An antibody Fv against a SecDF P1 head subdomain protein

The starting design was an antibody Fv modelled against a SecDF P1 head subdomain domain-containing protein from a Phycisphaerae bacterium. All structures and binding effects described here were computed, not measured.

Target sequence: MRIRFILILLPLLMLGCNNSTGELFAIKPAWTMKMSGLTHYSLGNGLQIWVQESPIVTATDIKTARFVTDDLGNPAVRITLDPRGAERMSRFTEGHVSQPLAVFVDEALISAPVVTGQIGPDFLVMGLGDKSHAESFAERVGEMDLE

Starting design: VH: QVQLQQSGADLVRPGASVKLSCTASGFTFRFYYIHWVKQRPEQGLEWIGRILPKNGETKYAPKFQDKATLTADTSSNTAYLQLSSLTSEDTAVYYCGRGYFLLSWGQGTTLTVSS VL: DIVMTQSQKLMSTSVGDRVSITCKASQIVSNSLAWYQQKPGQSPKPLIYLASNRATGVPDRFTGSGSGTDFTLTINNVQSDDLADYFCLQTSSDPYTFGAGTKLELK

Predicted complex (target, then binder):
Amino acid sequence: MRIRFILILLPLLMLGCNNSTGELFAIKPAWTMKMSGLTHYSLGNGLQIWVQESPIVTATDIKTARFVTDDLGNPAVRITLDPRGAERMSRFTEGHVSQPLAVFVDEALISAPVVTGQIGPDFLVMGLGDKSHAESFAERVGEMDLE
Amino acid sequence: QVQLQQSGADLVRPGASVKLSCTASGFTFRFYYIHWVKQRPEQGLEWIGRILPKNGETKYAPKFQDKATLTADTSSNTAYLQLSSLTSEDTAVYYCGRGYFLLSWGQGTTLTVSS
Amino acid sequence: DIVMTQSQKLMSTSVGDRVSITCKASQIVSNSLAWYQQKPGQSPKPLIYLASNRATGVPDRFTGSGSGTDFTLTINNVQSDDLADYFCLQTSSDPYTFGAGTKLELK
Repeated sequence: MRIRFILILLPLLMLGCNNSTGELFAIKPAWTMKMSGLTHYSLGNGLQIWVQESPIVTATDIKTARFVTDDLGNPAVRITLDPRGAERMSRFTEGHVSQPLAVFVDEALISAPVVTGQIGPDFLVMGLGDKSHAESFAERVGEMDLE
Repeated sequence: QVQLQQSGADLVRPGASVKLSCTASGFTFRFYYIHWVKQRPEQGLEWIGRILPKNGETKYAPKFQDKATLTADTSSNTAYLQLSSLTSEDTAVYYCGRGYFLLSWGQGTTLTVSS
Repeated sequence: DIVMTQSQKLMSTSVGDRVSITCKASQIVSNSLAWYQQKPGQSPKPLIYLASNRATGVPDRFTGSGSGTDFTLTINNVQSDDLADYFCLQTSSDPYTFGAGTKLELK
């Protein structure tokens, strides 16, 4: 049956996991091997990941977010985490080299970058598609405290 | 769970105006685009526009610029599509949708414009 | 406006077959392309976003591929429940524009 909604009509069955209902941003632990208690996701390049639904960081951990262009000219968003979120990210990524992070924006899994080293408070979110989406995302999360 | 509940079917006369509603639950309404889409059997799906409820910012397809007005009320988590100067060409099913990627859709509202 | 062309209006298939539905954009949309399934009397159901990512709960037999202007939705091992209309959507530029749709029916 159907859904986002397939899932909304039967959410108690399908999405019993708390996986981004209404979330603007989350980074969640992920692995490339099936493990008990994890949620399976498929990415477009055939990558299969298994995700822990309890996030490492969410939008509430963002200190600043700004639209930028990456080294190849692609749109991206520079995130700076507050100290508590930065510590969680740093501690997790230190022990998780060679495994992915699941990056969720607007409730959708947009990328699963592989951790190559400890990640500090500043990083880029890529895979947002076009410039307008990246700018919209940065504005929405960067101005939460002003509201 | 994310839900977009649309208003019921409506029958209206040419020349009138109508205001269709889309009530949201299960997410933080003010931060997500709400889109409106028109569907007719022979014309397919047509994007009308979107609104960001946080600040009321709108974008419209040029075809609908003078036909449609999008509004949102963050106190009631409801987005509205107002259609003016109705003609038979406005007879359609109207959907609301959520998010940049349109991953959530309402159930649709059937509008019939008939004399 | 970006025109999204689905060259096949109707495709006939059998349960168990592999079907490929195509969508071509009149200009580059990068990977900002989604696929939807729609059955009579129902709203569109998202299948694929960003050209190749499955929406939550969509079976692995649905795959999206392509980038730029040429995109394909492939359904492996077609089930009777897959008989529906399929639309592409580009979100690269305003206005968002849909393909006219491809109806999948049983032989």

Numbering runs sequentially along each chain, not by an antibody scheme. The heavy-chain loops lay against target Gly22 to Leu24 and the helix spanning Ser132 to Arg140. The light chain reached target Ser42, Gly44 and Asp130, and both chains met the target stretch from Asp106 to Ile110. Each variant was compared with the reference, the best design up to that point.

The first edit was light-chain Ser32 to Asp, where the serine had hydrogen-bonded to target Asp130. The Fv ended up a weaker predicted binder. No reliable pose emerged, but repulsion between the two carboxylates is a plausible cause.

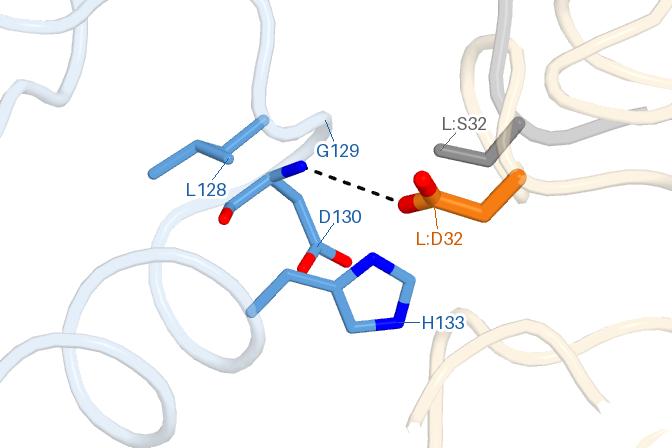
Light-chain Ser32 to Asp near target Asp130 and His133, with the old side chain gray, the new one orange and target residues blue. Dashes in these pictures mark polar contacts in a single prediction; the text counts only contacts that most of the models share.

Heavy-chain Leu103, which rested on target Ala108, was changed to Tyr. Predicted affinity stood about level with the reference, and the leucine stayed. The variant could not be placed confidently, leaving the ring's contacts unknown.

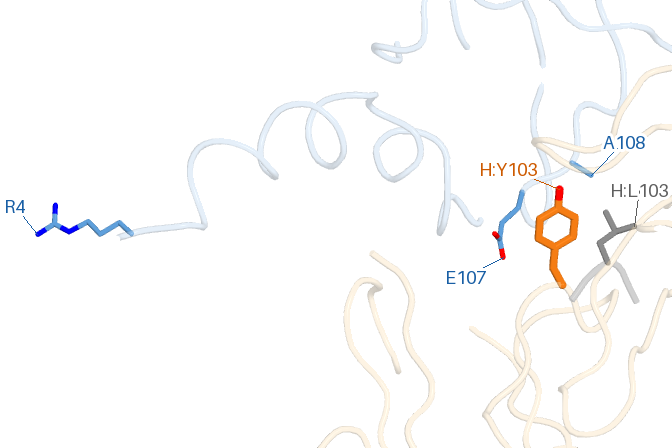
Heavy-chain Leu103 to Tyr near target Glu107 and Ala108.

One variant combined heavy-chain Phe101 to Tyr with light-chain Tyr49 to Trp. The phenylalanine had touched target Ala108, Ile110 and His133, while the original tyrosine lay on target Ala108 and Leu109 and hydrogen-bonded to the latter's backbone. The pair made a weaker predicted hit. Its pose was uncertain, and this comparison could not separate the edits.

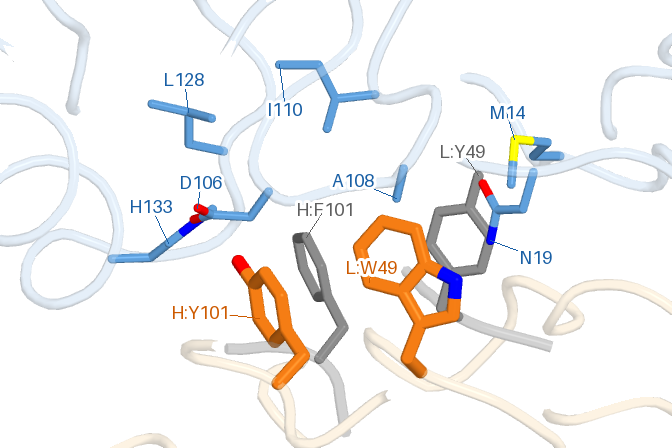
Heavy-chain Phe101 to Tyr and light-chain Tyr49 to Trp, with target Ala108, Ile110 and His133.

Heavy-chain Phe31 to Asn replaced a residue whose ring contacted target Leu24 and Met144 and whose backbone bonded to target Arg140. Modelled binding was essentially unaffected, and the edit was not kept. No dependable pose was found, though the tie suggests the ring was dispensable.

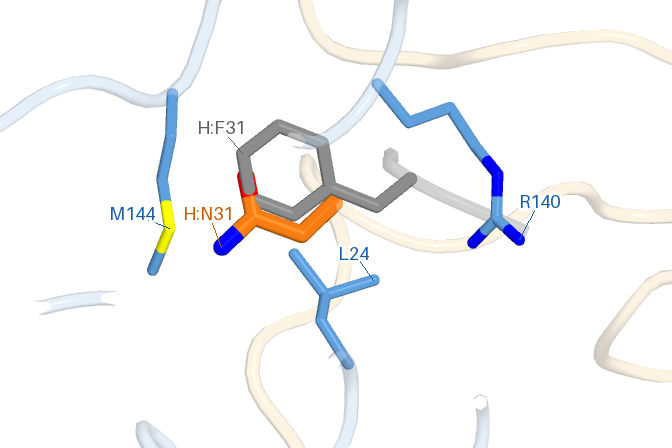
Heavy-chain Phe31 to Asn with target Leu24, Arg140 and Met144.

Heavy-chain Tyr100 hydrogen-bonded to target Ser132 and leaned on His133. With Arg swapped in, the Fv came out a weaker predicted binder. The new contacts were unresolved, but a flexible cation may suit the histidine less well than an aromatic ring does.

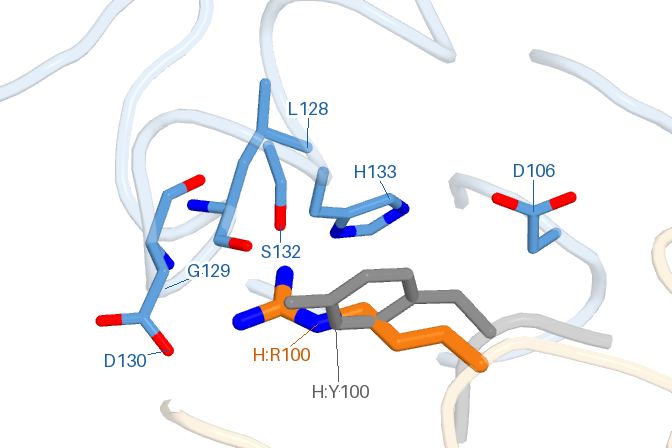
Heavy-chain Tyr100 to Arg, laid onto the earlier design's pose, with target Ser132 and His133.

Light-chain Ser32, the partner of target Asp130, was next changed to Val. Computed affinity rose above that of the reference, and this variant took its place. Valine settled against target Gly129 and the pose shifted, costing heavy-chain Tyr100 its bond to target Ser132 and heavy-chain Phe101 its contact with target His133. A small nonpolar group apparently suited this loop better than a hydroxyl or an acid.

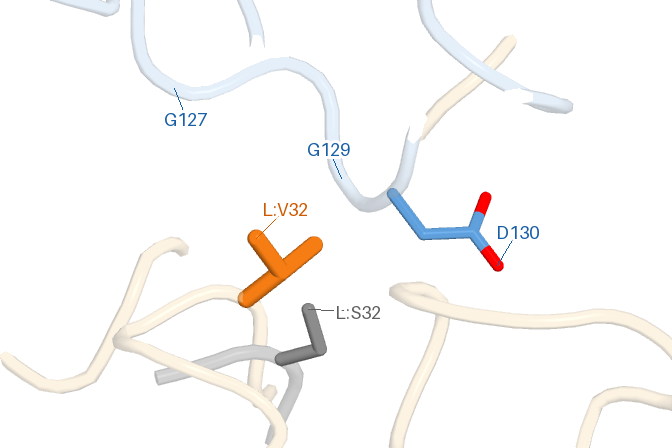
Light-chain Ser32 to Val with target Gly127, Gly129 and Asp130.

Light-chain Arg54 to Ala shortened a side chain that now only grazed target Ser42. The result was a comparable predicted hit and was not adopted. Alanine was just as marginal a contact, suggesting that the arginine contributed little.

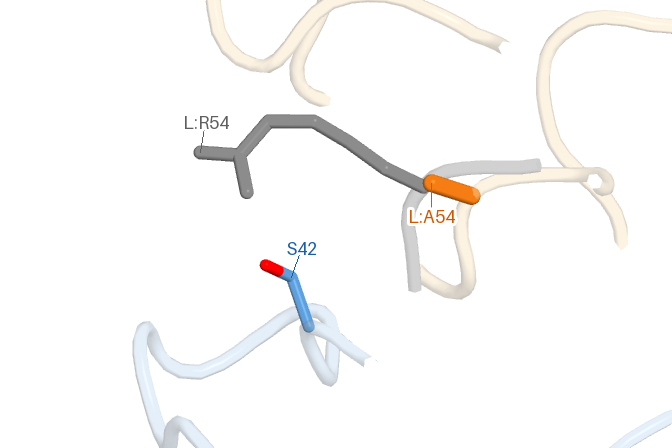
Light-chain Arg54 to Ala beside target Ser42.

Heavy-chain Arg98 to Glu reversed the charge of a residue that formed a salt bridge with target Glu107 and bonded to the Asp106 backbone. Predicted binding was far worse. There was no trustworthy pose, but an acid facing two target acids would probably turn attraction into repulsion.

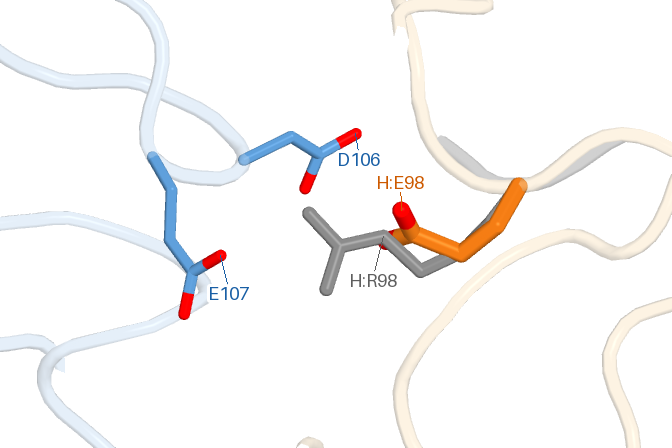
Heavy-chain Arg98 to Glu, laid onto the earlier design's pose, with target Asp106 and Glu107.

Light-chain Asn53 hydrogen-bonded to the backbones of target Gly44 and Leu109. Swapping in Ser left a far weaker predicted binder. Its placement was uncertain, but serine is probably too short to bridge two segments as an amide can.

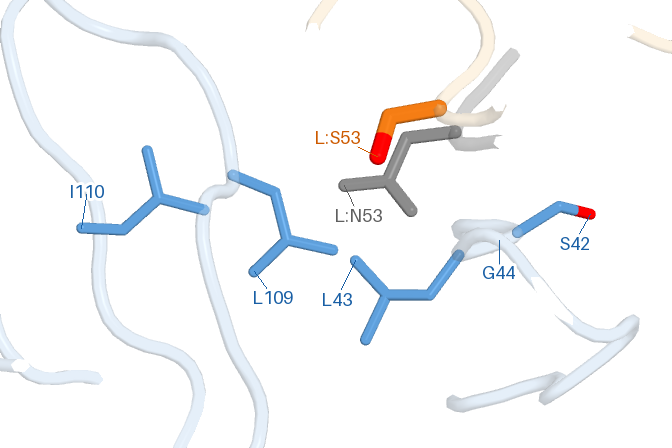
Light-chain Asn53 to Ser near target Gly44 and Leu109.

Light-chain Asp94, which had no steady target contact, was changed to Gln. Expected affinity stood roughly level, so the reference remained. Glutamine also found no lasting partner. Elsewhere, light-chain Thr91 gained a hydrogen bond to target His133, while heavy-chain Thr28 and Tyr33 lost theirs to target Glu23 and Ser136, respectively.

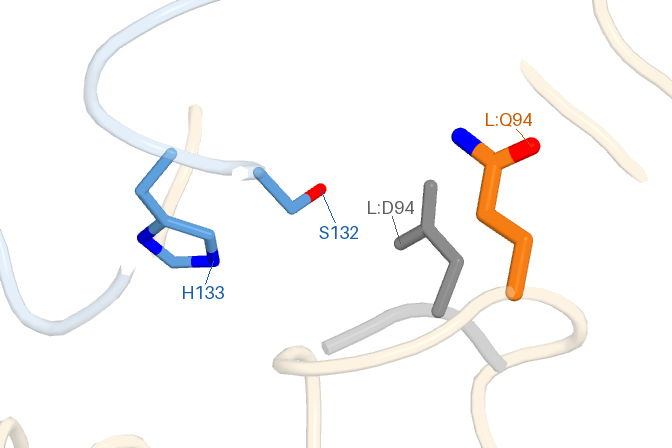
Light-chain Asp94 to Gln with target Ser132 and His133.

Heavy-chain Leu103 to Gly removed a side chain that by now only brushed target Ala108. This made a weaker predicted hit, with no clear pose. So faint a contact hardly explains the loss, although glycine may have loosened the loop.

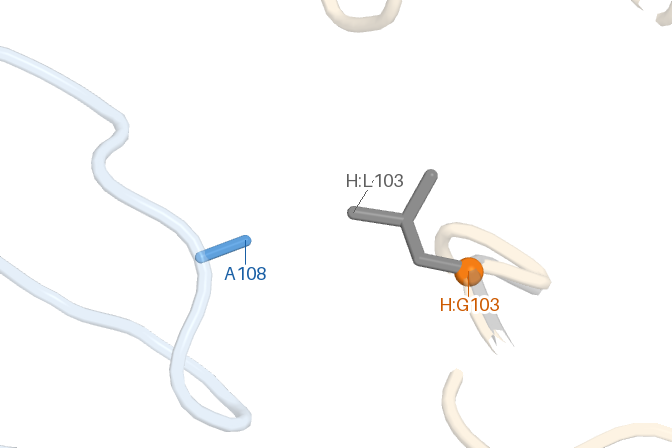
Heavy-chain Leu103 to Gly, laid onto the earlier design's pose, with target Ala108.

Light-chain Tyr49 to Trp was then made alone, at the framework position that covered target Ala108 and Leu109 and bonded to the Leu109 backbone. Modelled binding was far worse, and no pose was convincing. Tryptophan is bulkier and lacks the hydroxyl, which may also have hurt the earlier double variant.

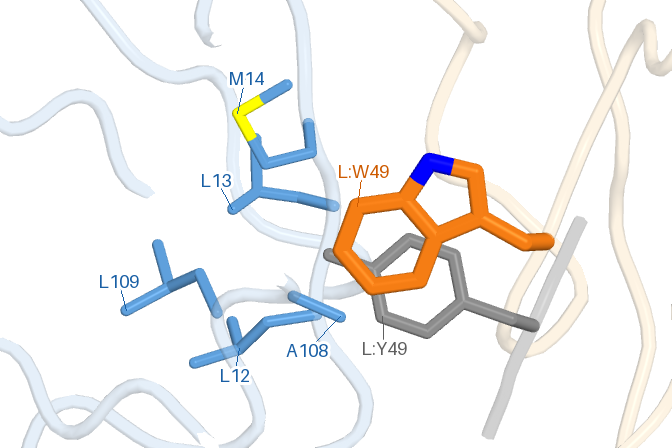
Light-chain Tyr49 to Trp with target Met14, Ala108 and Leu109.

Heavy-chain Phe101 to Leu came together with light-chain Thr91 to Asn. The phenylalanine had rested on target Ala108 and Ile110, and the threonine had just reached target His133. The Fv ended up a stronger predicted binder and became the reference. Leucine lightly touched target Val105, Ala108 and Ile110, and asparagine made a backbone hydrogen bond with target His133, while heavy-chain Tyr32 lost its bond to the target Leu24 backbone. The new bond or the reduced bulk may have helped, but neither edit was tested alone.

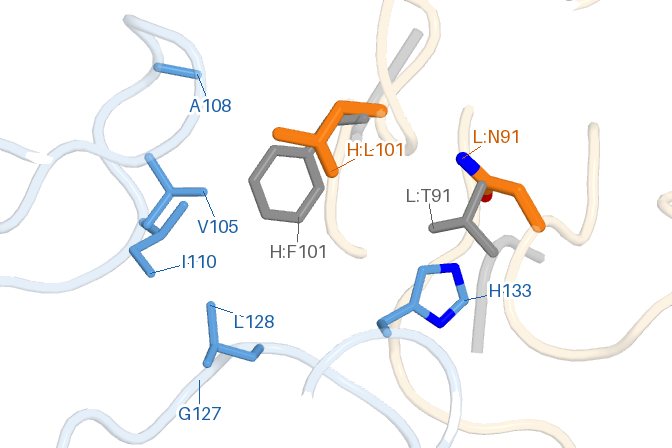
Heavy-chain Phe101 to Leu and light-chain Thr91 to Asn, with target Val105, Ala108, Ile110 and His133.

Heavy-chain Glu57, which sat close to target Glu139, was changed to Lys. Predicted affinity stood above that of the reference, and the edit was carried forward. Lysine formed a salt bridge with target Glu139, so the gain probably came from replacing repulsion with attraction.

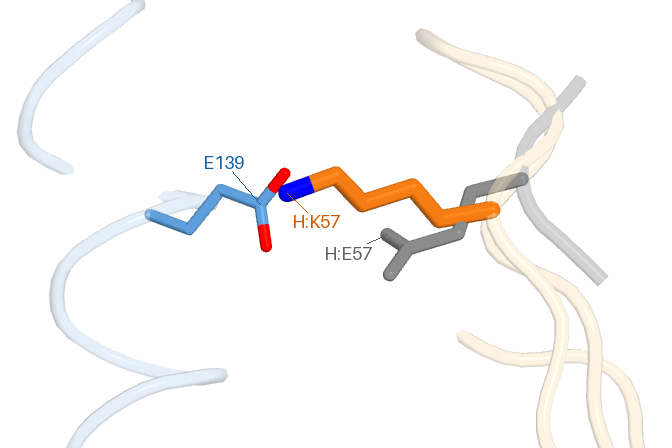
Heavy-chain Glu57 to Lys beside target Glu139.

Heavy-chain Leu103, still in slight contact with target Ala108, was changed to Phe. The variant was a far weaker predicted hit. The ring did press against target Ala108, but hydrogen bonds vanished between heavy-chain Thr28 and target Glu23, heavy-chain Arg50 and target Ser132, and light-chain Asn53 and the target Leu109 backbone. Those losses may have outweighed the packing. Bulk alone is an incomplete explanation, since tyrosine had been tolerated in the starting design.

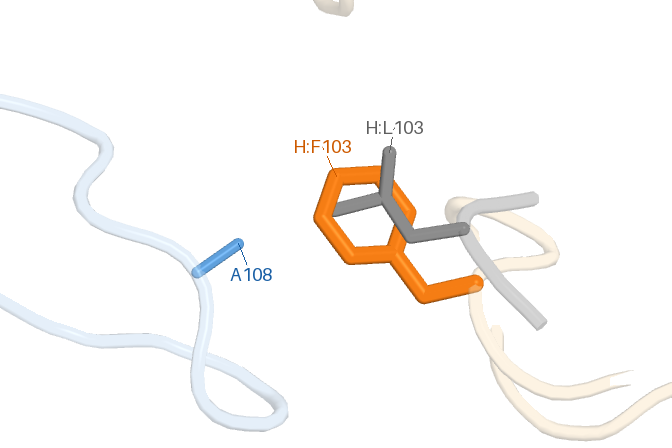
Heavy-chain Leu103 to Phe beside target Ala108.

Heavy-chain Phe29 to Ile altered a residue with no steady target contact. Computed binding was better, and the variant became the reference. Isoleucine made no lasting contact either, and target Glu23 lost its hydrogen bonds with heavy-chain Thr28 and its packing with heavy-chain Tyr32. The contacts do not explain the gain.

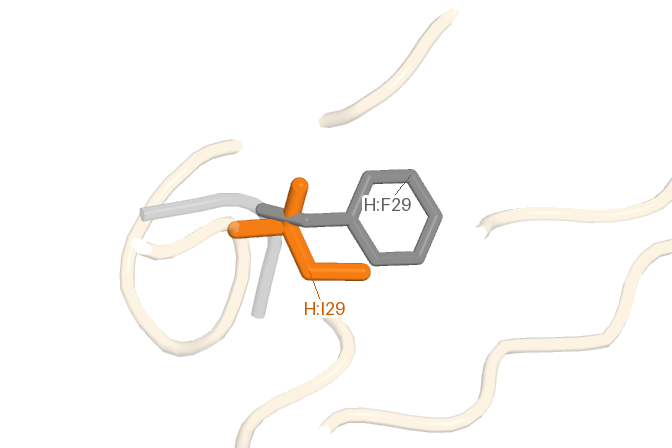
Heavy-chain Phe29 to Ile, with no target residue close enough to be drawn.

Light-chain Tyr49, still lying on target Ala108 and Leu109 and bonded to the latter's backbone, was changed to Phe. The Fv ended up a weaker predicted binder, so tyrosine stayed. The ring kept its packing but the bond was gone, and a new one from light-chain Tyr96 to target His133 apparently did not compensate. Together with the tryptophan result, this points to a role for the hydroxyl.

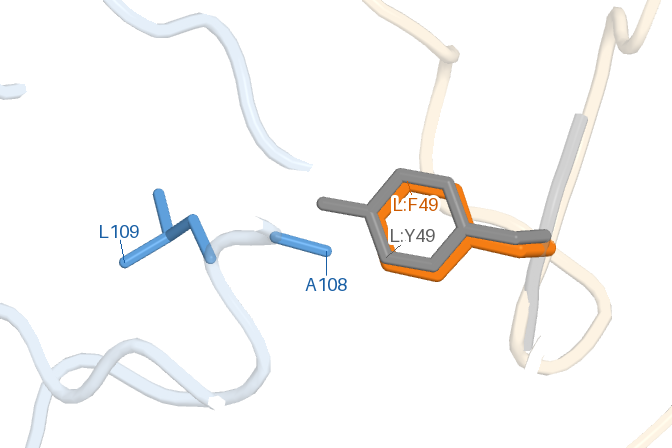
Light-chain Tyr49 to Phe with target Ala108 and Leu109.

The best design carried heavy-chain Phe29 to Ile, Glu57 to Lys and Phe101 to Leu, with light-chain Ser32 to Val and Thr91 to Asn. It was predicted to bind far better than the start, with moderate confidence in the modelled interface.

Final design: VH: QVQLQQSGADLVRPGASVKLSCTASGFTIRFYYIHWVKQRPEQGLEWIGRILPKNGKTKYAPKFQDKATLTADTSSNTAYLQLSSLTSEDTAVYYCGRGYLLLSWGQGTTLTVSS VL: DIVMTQSQKLMSTSVGDRVSITCKASQIVSNVLAWYQQKPGQSPKPLIYLASNRATGVPDRFTGSGSGTDFTLTINNVQSDDLADYFCLQNSSDPYTFGAGTKLELK

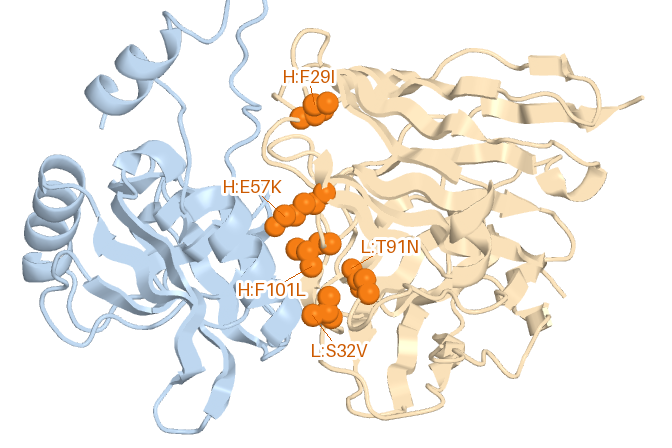
The whole final complex, with the target pale blue, the binder pale orange and side chains that differ from the start as orange spheres.

The predictions favor a binder that hydrogen-bonds to the target backbone at Leu109 and Gly44, through light-chain Tyr49 and Asn53, and that meets target Glu107 and Glu139 with positive charges, here heavy-chain Arg98 and Lys57. Around target Gly129 to His133, they prefer a small nonpolar residue at light-chain position 32 and tyrosine over arginine at heavy-chain position 100. They also favor heavy-chain Leu101 and light-chain Asn91 as a pair and, for unclear reasons, heavy-chain Ile29. They argue against acids facing the target's acids, serine at light-chain position 53, tryptophan or phenylalanine at light-chain position 49, and glycine or phenylalanine in place of heavy-chain Leu103.